Client: My target is the protein-export chaperone SecB from Pasteurellaceae: MKLFLEATNVIDLQISNEEIDNIFEYEPNIIDNRTFSIHFIFAHSHKDGISIKVKYQAIFKTEDDIDNSLLDNPFLHVNAPAIAYPFLRAYIANILLMSGYDPLMLPSINFDAEWKKRNHIQSK

The starting design is an 88-residue minibinder: SSLEELLFEEMAKFVEKYKNDDDLVARVTAQTLEDILDAFYENNGGGDFSFDLDKAFKIFFKAASPTQRAFLREILEEYKEKAEKKEQ

How does it sit?

Consultant: Every structure and binding effect here is computed, not measured. The binder's short strand pairs with SecB's Met1 and Leu3, presenting Phe49 and Phe51 to a hydrophobic patch. Binder helix 2 crosses target Ile83, Pro86 and Phe87, while helix 3 follows target Phe4 through Ala7. The binder's Asp35, Asp52 and Lys55 form salt bridges with target Arg89, Lys2 and Glu6, respectively.

Client: What does valine in place of the binder's Ala56 do?

Consultant: It is predicted to weaken binding. In helix 3, valine presses against target Leu5 and Phe87, which alanine only grazes. However, binder Asp52 loses its backbone hydrogen bond to target Leu3 and its contact with Phe4, perhaps outweighing that gain.

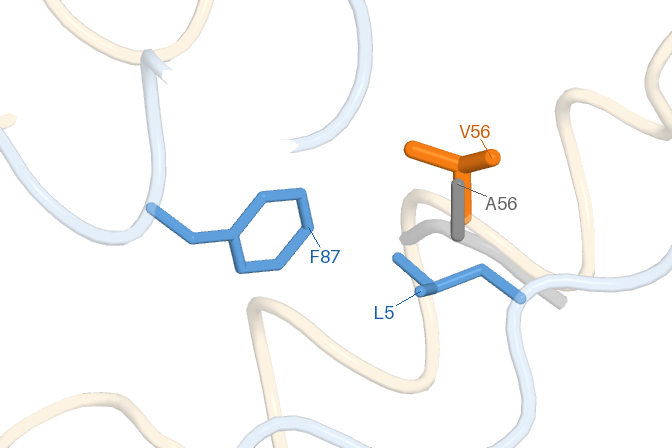
Valine in place of Ala56 beside target Leu5 and Phe87, with the old side chain gray, the new orange and target residues blue. Here and below, any dashes link polar atoms that lie close in one sampled model; the text follows the consensus of the predictions, so the two can differ.

Client: And leucine in place of Phe57?

Consultant: That mutant underperforms in silico. Neither side chain steadily touches SecB, yet binder Asp52 loses the same two contacts, suggesting an indirect effect through helix 3.

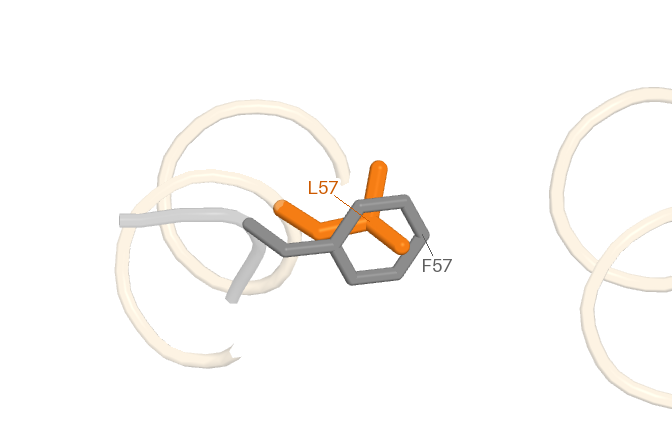
Leucine in place of Phe57, with no target residue close enough to draw.

Client: What about threonine in place of Val28, leucine in place of Phe49 and aspartate in place of Phe51?

Consultant: Predicted binding is far weaker, and no reliable arrangement emerges. Originally, Val28 meets target Ala93 and Met105, and both phenylalanines cover hydrophobic surface. Burying a charge there is probably costly, though the swaps aren't separated.

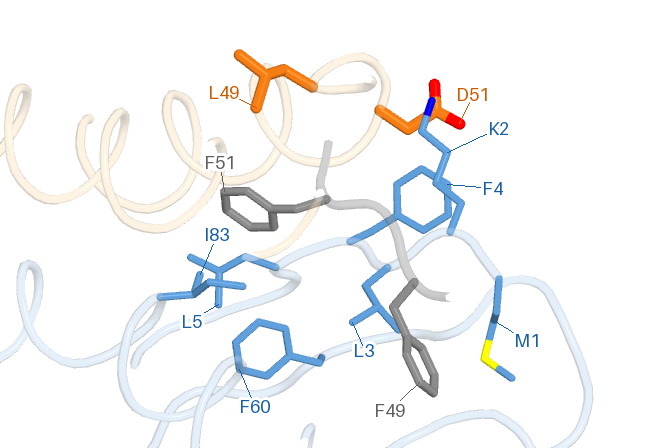
Leucine in place of Phe49 and aspartate in place of Phe51, overlaid on the earlier pose near target Met1, Leu3 and Ile83.

Client: Tyrosine in place of Phe51?

Consultant: It underperforms the incumbent, still the starting design, in silico. Both rings rest on target Ile83, so contacts don't explain it; the hydroxyl may suit these nonpolar surroundings poorly.

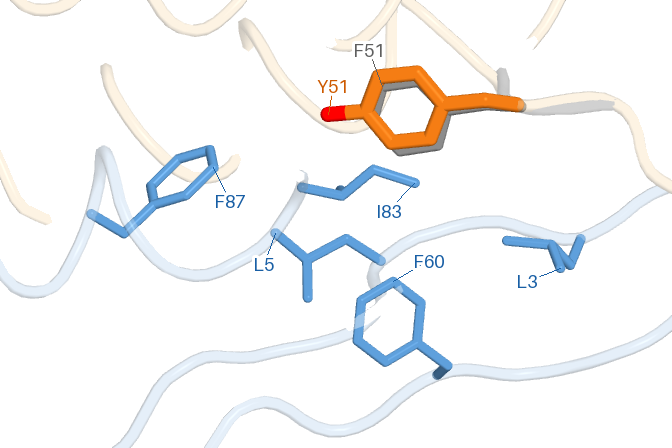
Tyrosine in place of Phe51, near target Leu3, Ile83 and Phe87.

Client: Tryptophan in place of Phe51?

Consultant: This is predicted to weaken binding. The larger ring reaches target Leu3 as well as Ile83, but binder Asp52 loses its backbone bond to Leu3. Extra bulk may disturb the strand pairing.

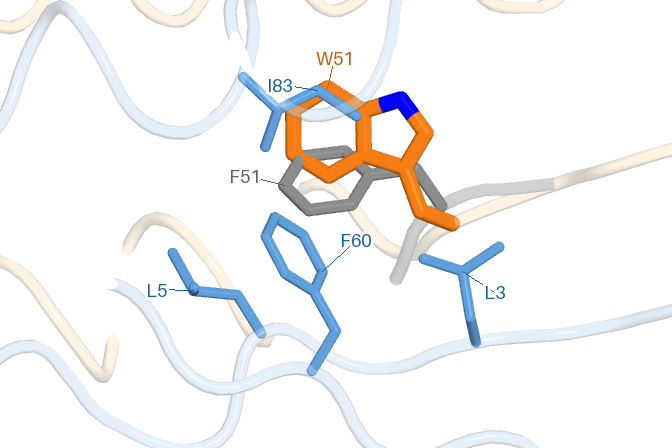
Tryptophan in place of Phe51, near target Leu3, Leu5, Phe60 and Ile83.

Client: How does asparagine in place of Phe49 fare?

Consultant: It underperforms badly in silico. Phenylalanine touches target Met1, Leu3, Leu70, Asn73 and Phe75, whereas the small, polar asparagine merely brushes Lys2. Hydrogen bonds to target Met1 and Asn79 also vanish, suggesting the ring anchors this whole region.

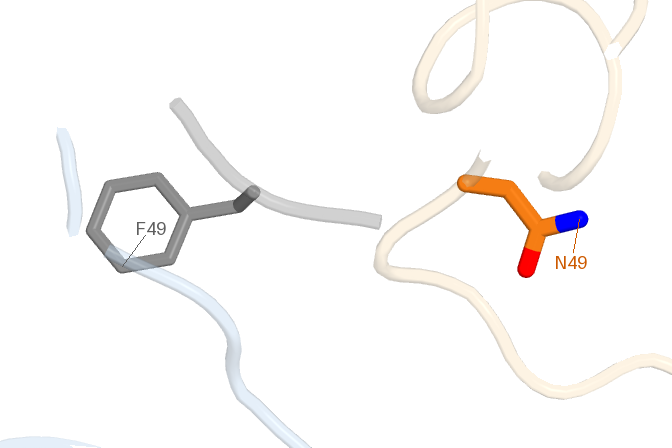
Asparagine in place of Phe49, with the old binder overlaid on the new pose.

Client: Alanine in place of Phe51?

Consultant: The swap is predicted to weaken binding greatly. Alanine scarcely reaches target Ile83, and binder Phe49 loses target Leu70. A lone methyl group probably leaves the pocket underfilled.

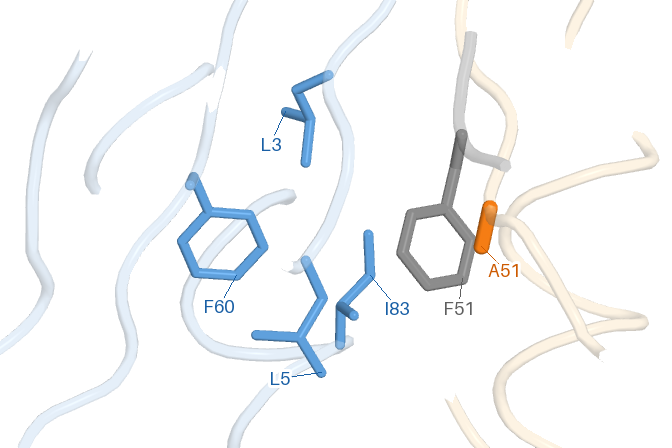
Alanine in place of Phe51, near target Leu3, Leu5, Phe60 and Ile83.

Client: Suppose we have threonine in place of Ala39, aspartate in place of Asn43 and threonine in place of Asp52?

Consultant: In silico, that mutant underperforms severely, with no trustworthy placement on SecB. The original residues supply packing against target Ile83, a hydrogen bond to Asn79 and the Lys2 salt bridge, respectively. Which swap matters most is unclear.

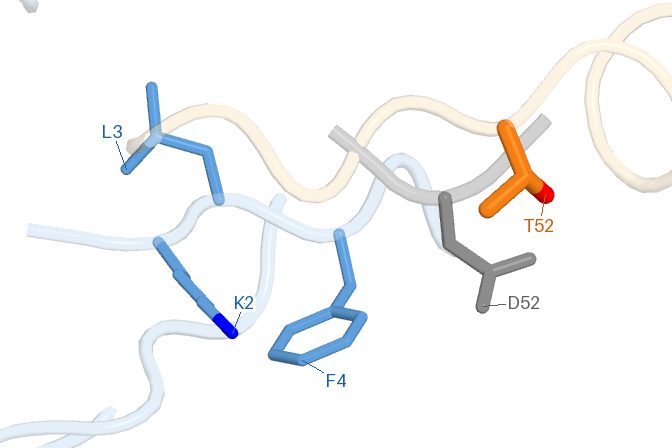
Threonine in place of Asp52, near target Lys2, Leu3 and Phe4.

Client: Threonine in place of Ala63?

Consultant: It is predicted to strengthen binding, and this mutant becomes the incumbent. Either residue in helix 3 only skims target Thr8, so the contacts leave the gain unexplained.

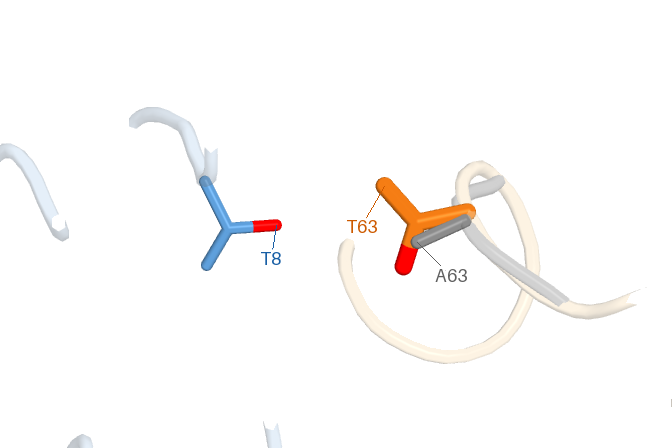
Threonine in place of Ala63, beside target Thr8.

Client: Alanine in place of Lys86?

Consultant: Predicted binding is essentially unchanged, so the incumbent stays. This helix 4 position has no lasting contact with SecB in either form.

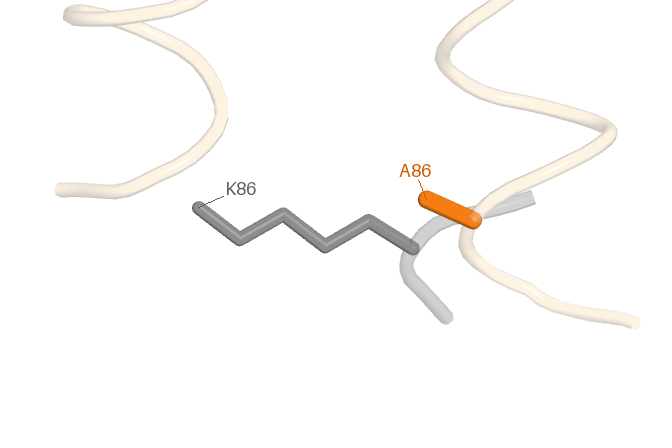
Alanine in place of Lys86, with no target residue close enough to draw.

Client: What about tryptophan in place of Phe51, glutamate in place of Asp52 and aspartate in place of Ser65?

Consultant: Together they are predicted to weaken binding sharply. Tryptophan again adds target Leu3, and the new loop aspartate grazes target Asn94. Glutamate keeps the salt bridge to target Lys2 but lacks the backbone bond to Leu3, while helix 3 loses some packing on target Leu5 and Glu6. Strained strand pairing is plausible, without a single proven culprit.

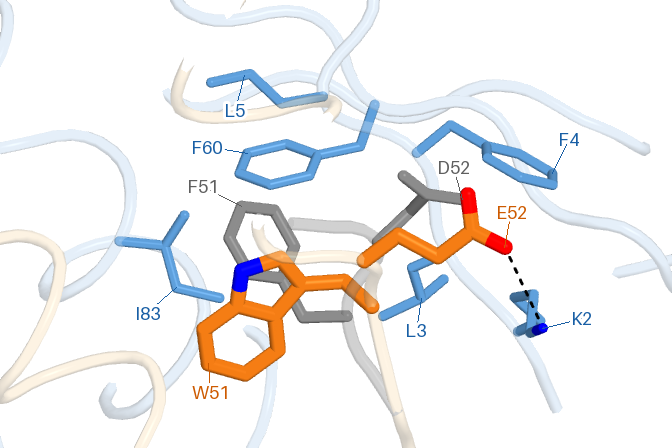
Glutamate in place of Asp52 and tryptophan in place of Phe51, near target Lys2, Leu3, Phe4 and Ile83.

Client: Asparagine in place of Gln31?

Consultant: This outperforms the incumbent in silico and is carried forward. The shorter amide in helix 2 gives up glutamine's contact with target Arg89, and binder Val28 leaves target Ala93 and Met105. Meanwhile, binder Phe40 and Asn43 gain target Ile83, and binder Phe51 gains target Leu3. The helix may settle closer to the hydrophobic patch.

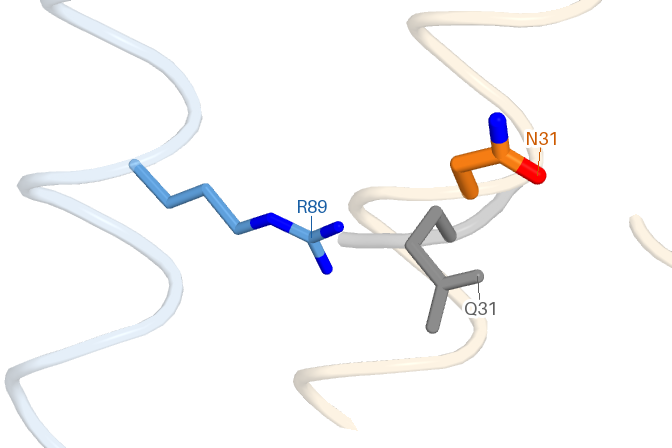
Asparagine in place of Gln31, near target Arg89.

Client: And isoleucine in place of Phe51, serine in place of Lys55 and valine in place of Ala56?

Consultant: The combination is predicted to strengthen binding and becomes the incumbent. Isoleucine retains target Leu3, Phe60, Phe75 and Ile83, which phenylalanine touches by this stage, but drops Asn79 and Ala80. Serine trades the salt bridge with target Glu6 for a hydrogen bond to Leu5's backbone, and valine nestles against target Leu5 and Phe87. Since valine alone underperforms in the starting design, its effect may depend on its neighbours; no swap earns separate credit.

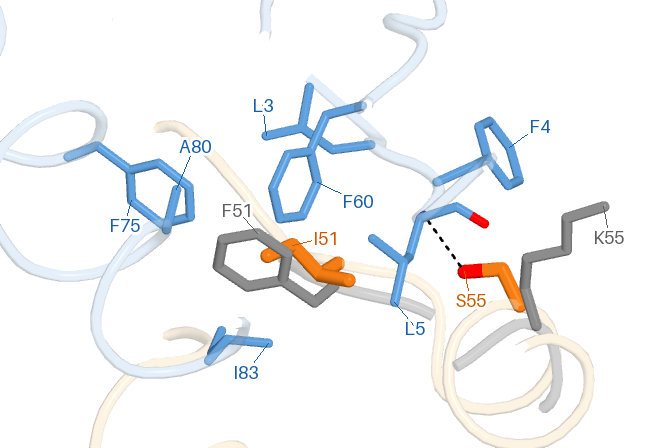
Isoleucine in place of Phe51 and serine in place of Lys55, near target Leu3, Leu5, Phe75 and Ile83.

Client: Tryptophan in place of the binder's Phe60?

Consultant: It underperforms by a wide margin in silico. Both rings reach from helix 3 to target Phe87, and binder Thr32 even regains target Ala90. The contacts don't account for the drop, though tryptophan may be too bulky.

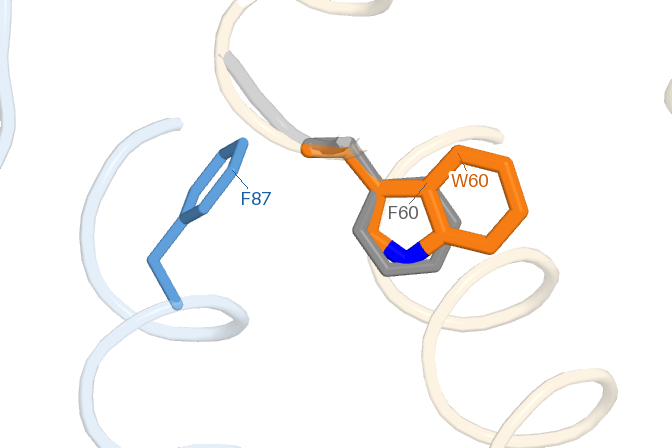
Tryptophan in place of binder Phe60, beside target Phe87.

Client: Glutamate in place of Asp38?

Consultant: The mutant roughly ties in silico and isn't kept. The swap preserves the charge at a helix 2 position where neither residue steadily engages SecB.

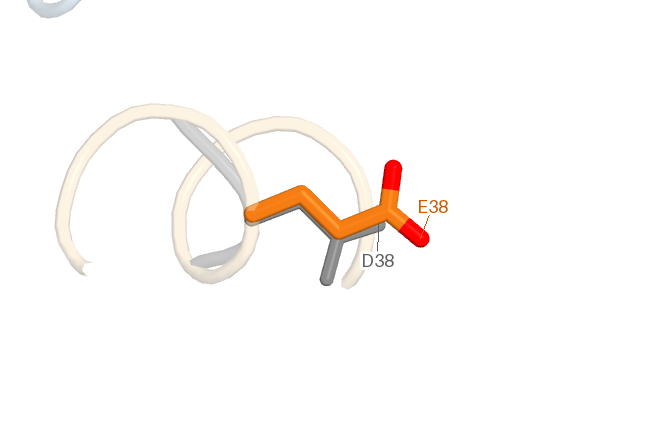
Glutamate in place of Asp38, with no target residue close enough to draw.

Client: Serine in place of Asn31?

Consultant: That is predicted to weaken binding substantially. Serine hydrogen-bonds to target Arg89, where asparagine has no steady partner. Binder Thr32 and Ile36 gain packing, but Ala39 loses target Pro86, and Asn43 loses target Ala82 and its backbone hydrogen bond with Asn79. The new bond may hold helix 2 in a poorer position.

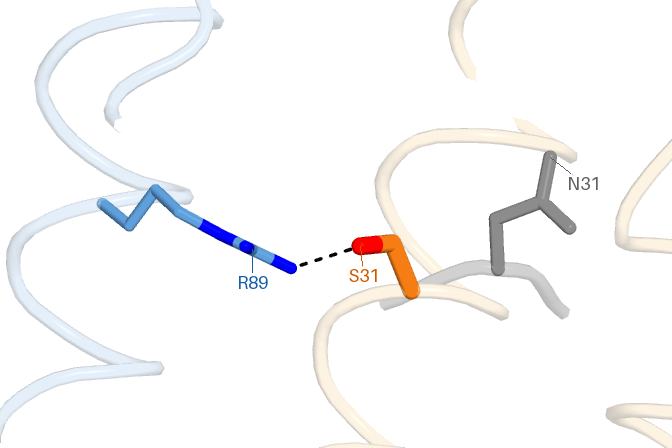
Serine in place of Asn31, near target Arg89.

Client: What about phenylalanine in place of Leu7, isoleucine in place of Val28 and valine in place of Ile59?

Consultant: They underperform in silico, so the incumbent stands. Position 7, in helix 1, stays off SecB, while isoleucine gains target Ala93. The shorter valine keeps target Leu5 and Phe87 but exchanges Glu6 and Thr8 for Ala7. Contacts lost elsewhere with target Phe60 and Ile83 may contribute, though no individual swap can be blamed.

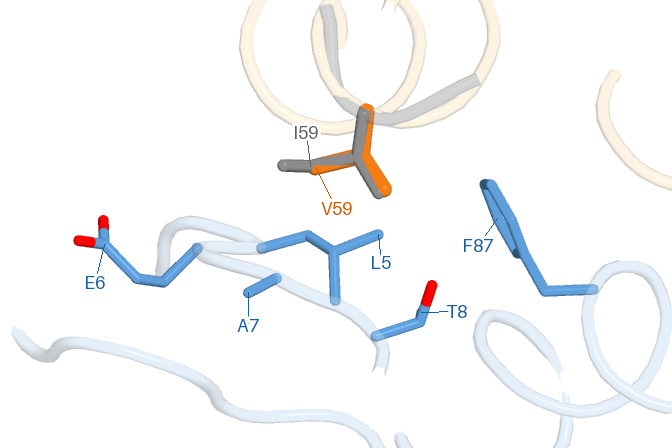
Valine in place of Ile59, near target Leu5, Glu6, Ala7, Thr8 and Phe87.

Client: Which design comes out best?

Consultant: This one, which far outperforms the start in silico: SSLEELLFEEMAKFVEKYKNDDDLVARVTANTLEDILDAFYENNGGGDFSIDLDSVFKIFFKTASPTQRAFLREILEEYKEKAEKKEQ

It carries asparagine in place of Gln31, isoleucine in place of Phe51, serine in place of Lys55, valine in place of Ala56 and threonine in place of Ala63. Its interface is confidently predicted.

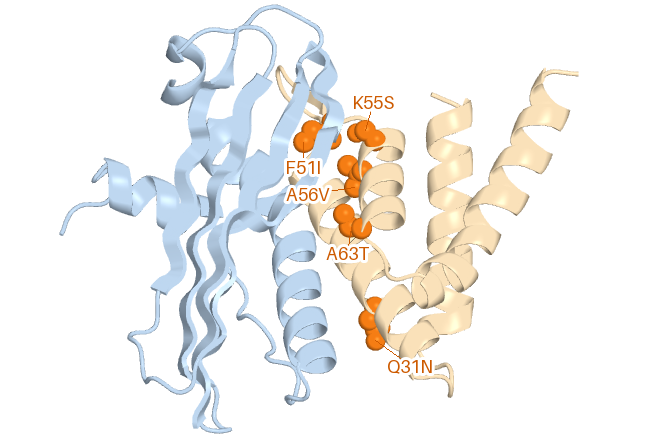
The final complex, with SecB pale blue, the binder pale orange and side chains differing from the start as orange spheres.

Client: So what does SecB want from a binder?

Consultant: The predictions favor backbone pairing from binder Asp48, Ser50 and Asp52 to target Met1 and Leu3, supported by an aromatic Phe49 and a substantial nonpolar residue at 51. Isoleucine suits that position alongside Ser55 and Val56. Binder Ile36, Val56, Ile59 and Phe60 surround target Phe87 with hydrophobic side chains. Binder Asp35 and Asp52 meet target Arg89 and Lys2, and binder Asn43 hydrogen-bonds to target Asn79. Asn31 and Thr63 are favored in the binder despite little direct contact.

The predictions disfavor asparagine at binder position 49, alanine, tyrosine or tryptophan at 51, leucine at 57, tryptophan at 60 and serine at 31. They also argue against adding a contact at the expense of the strand pairing.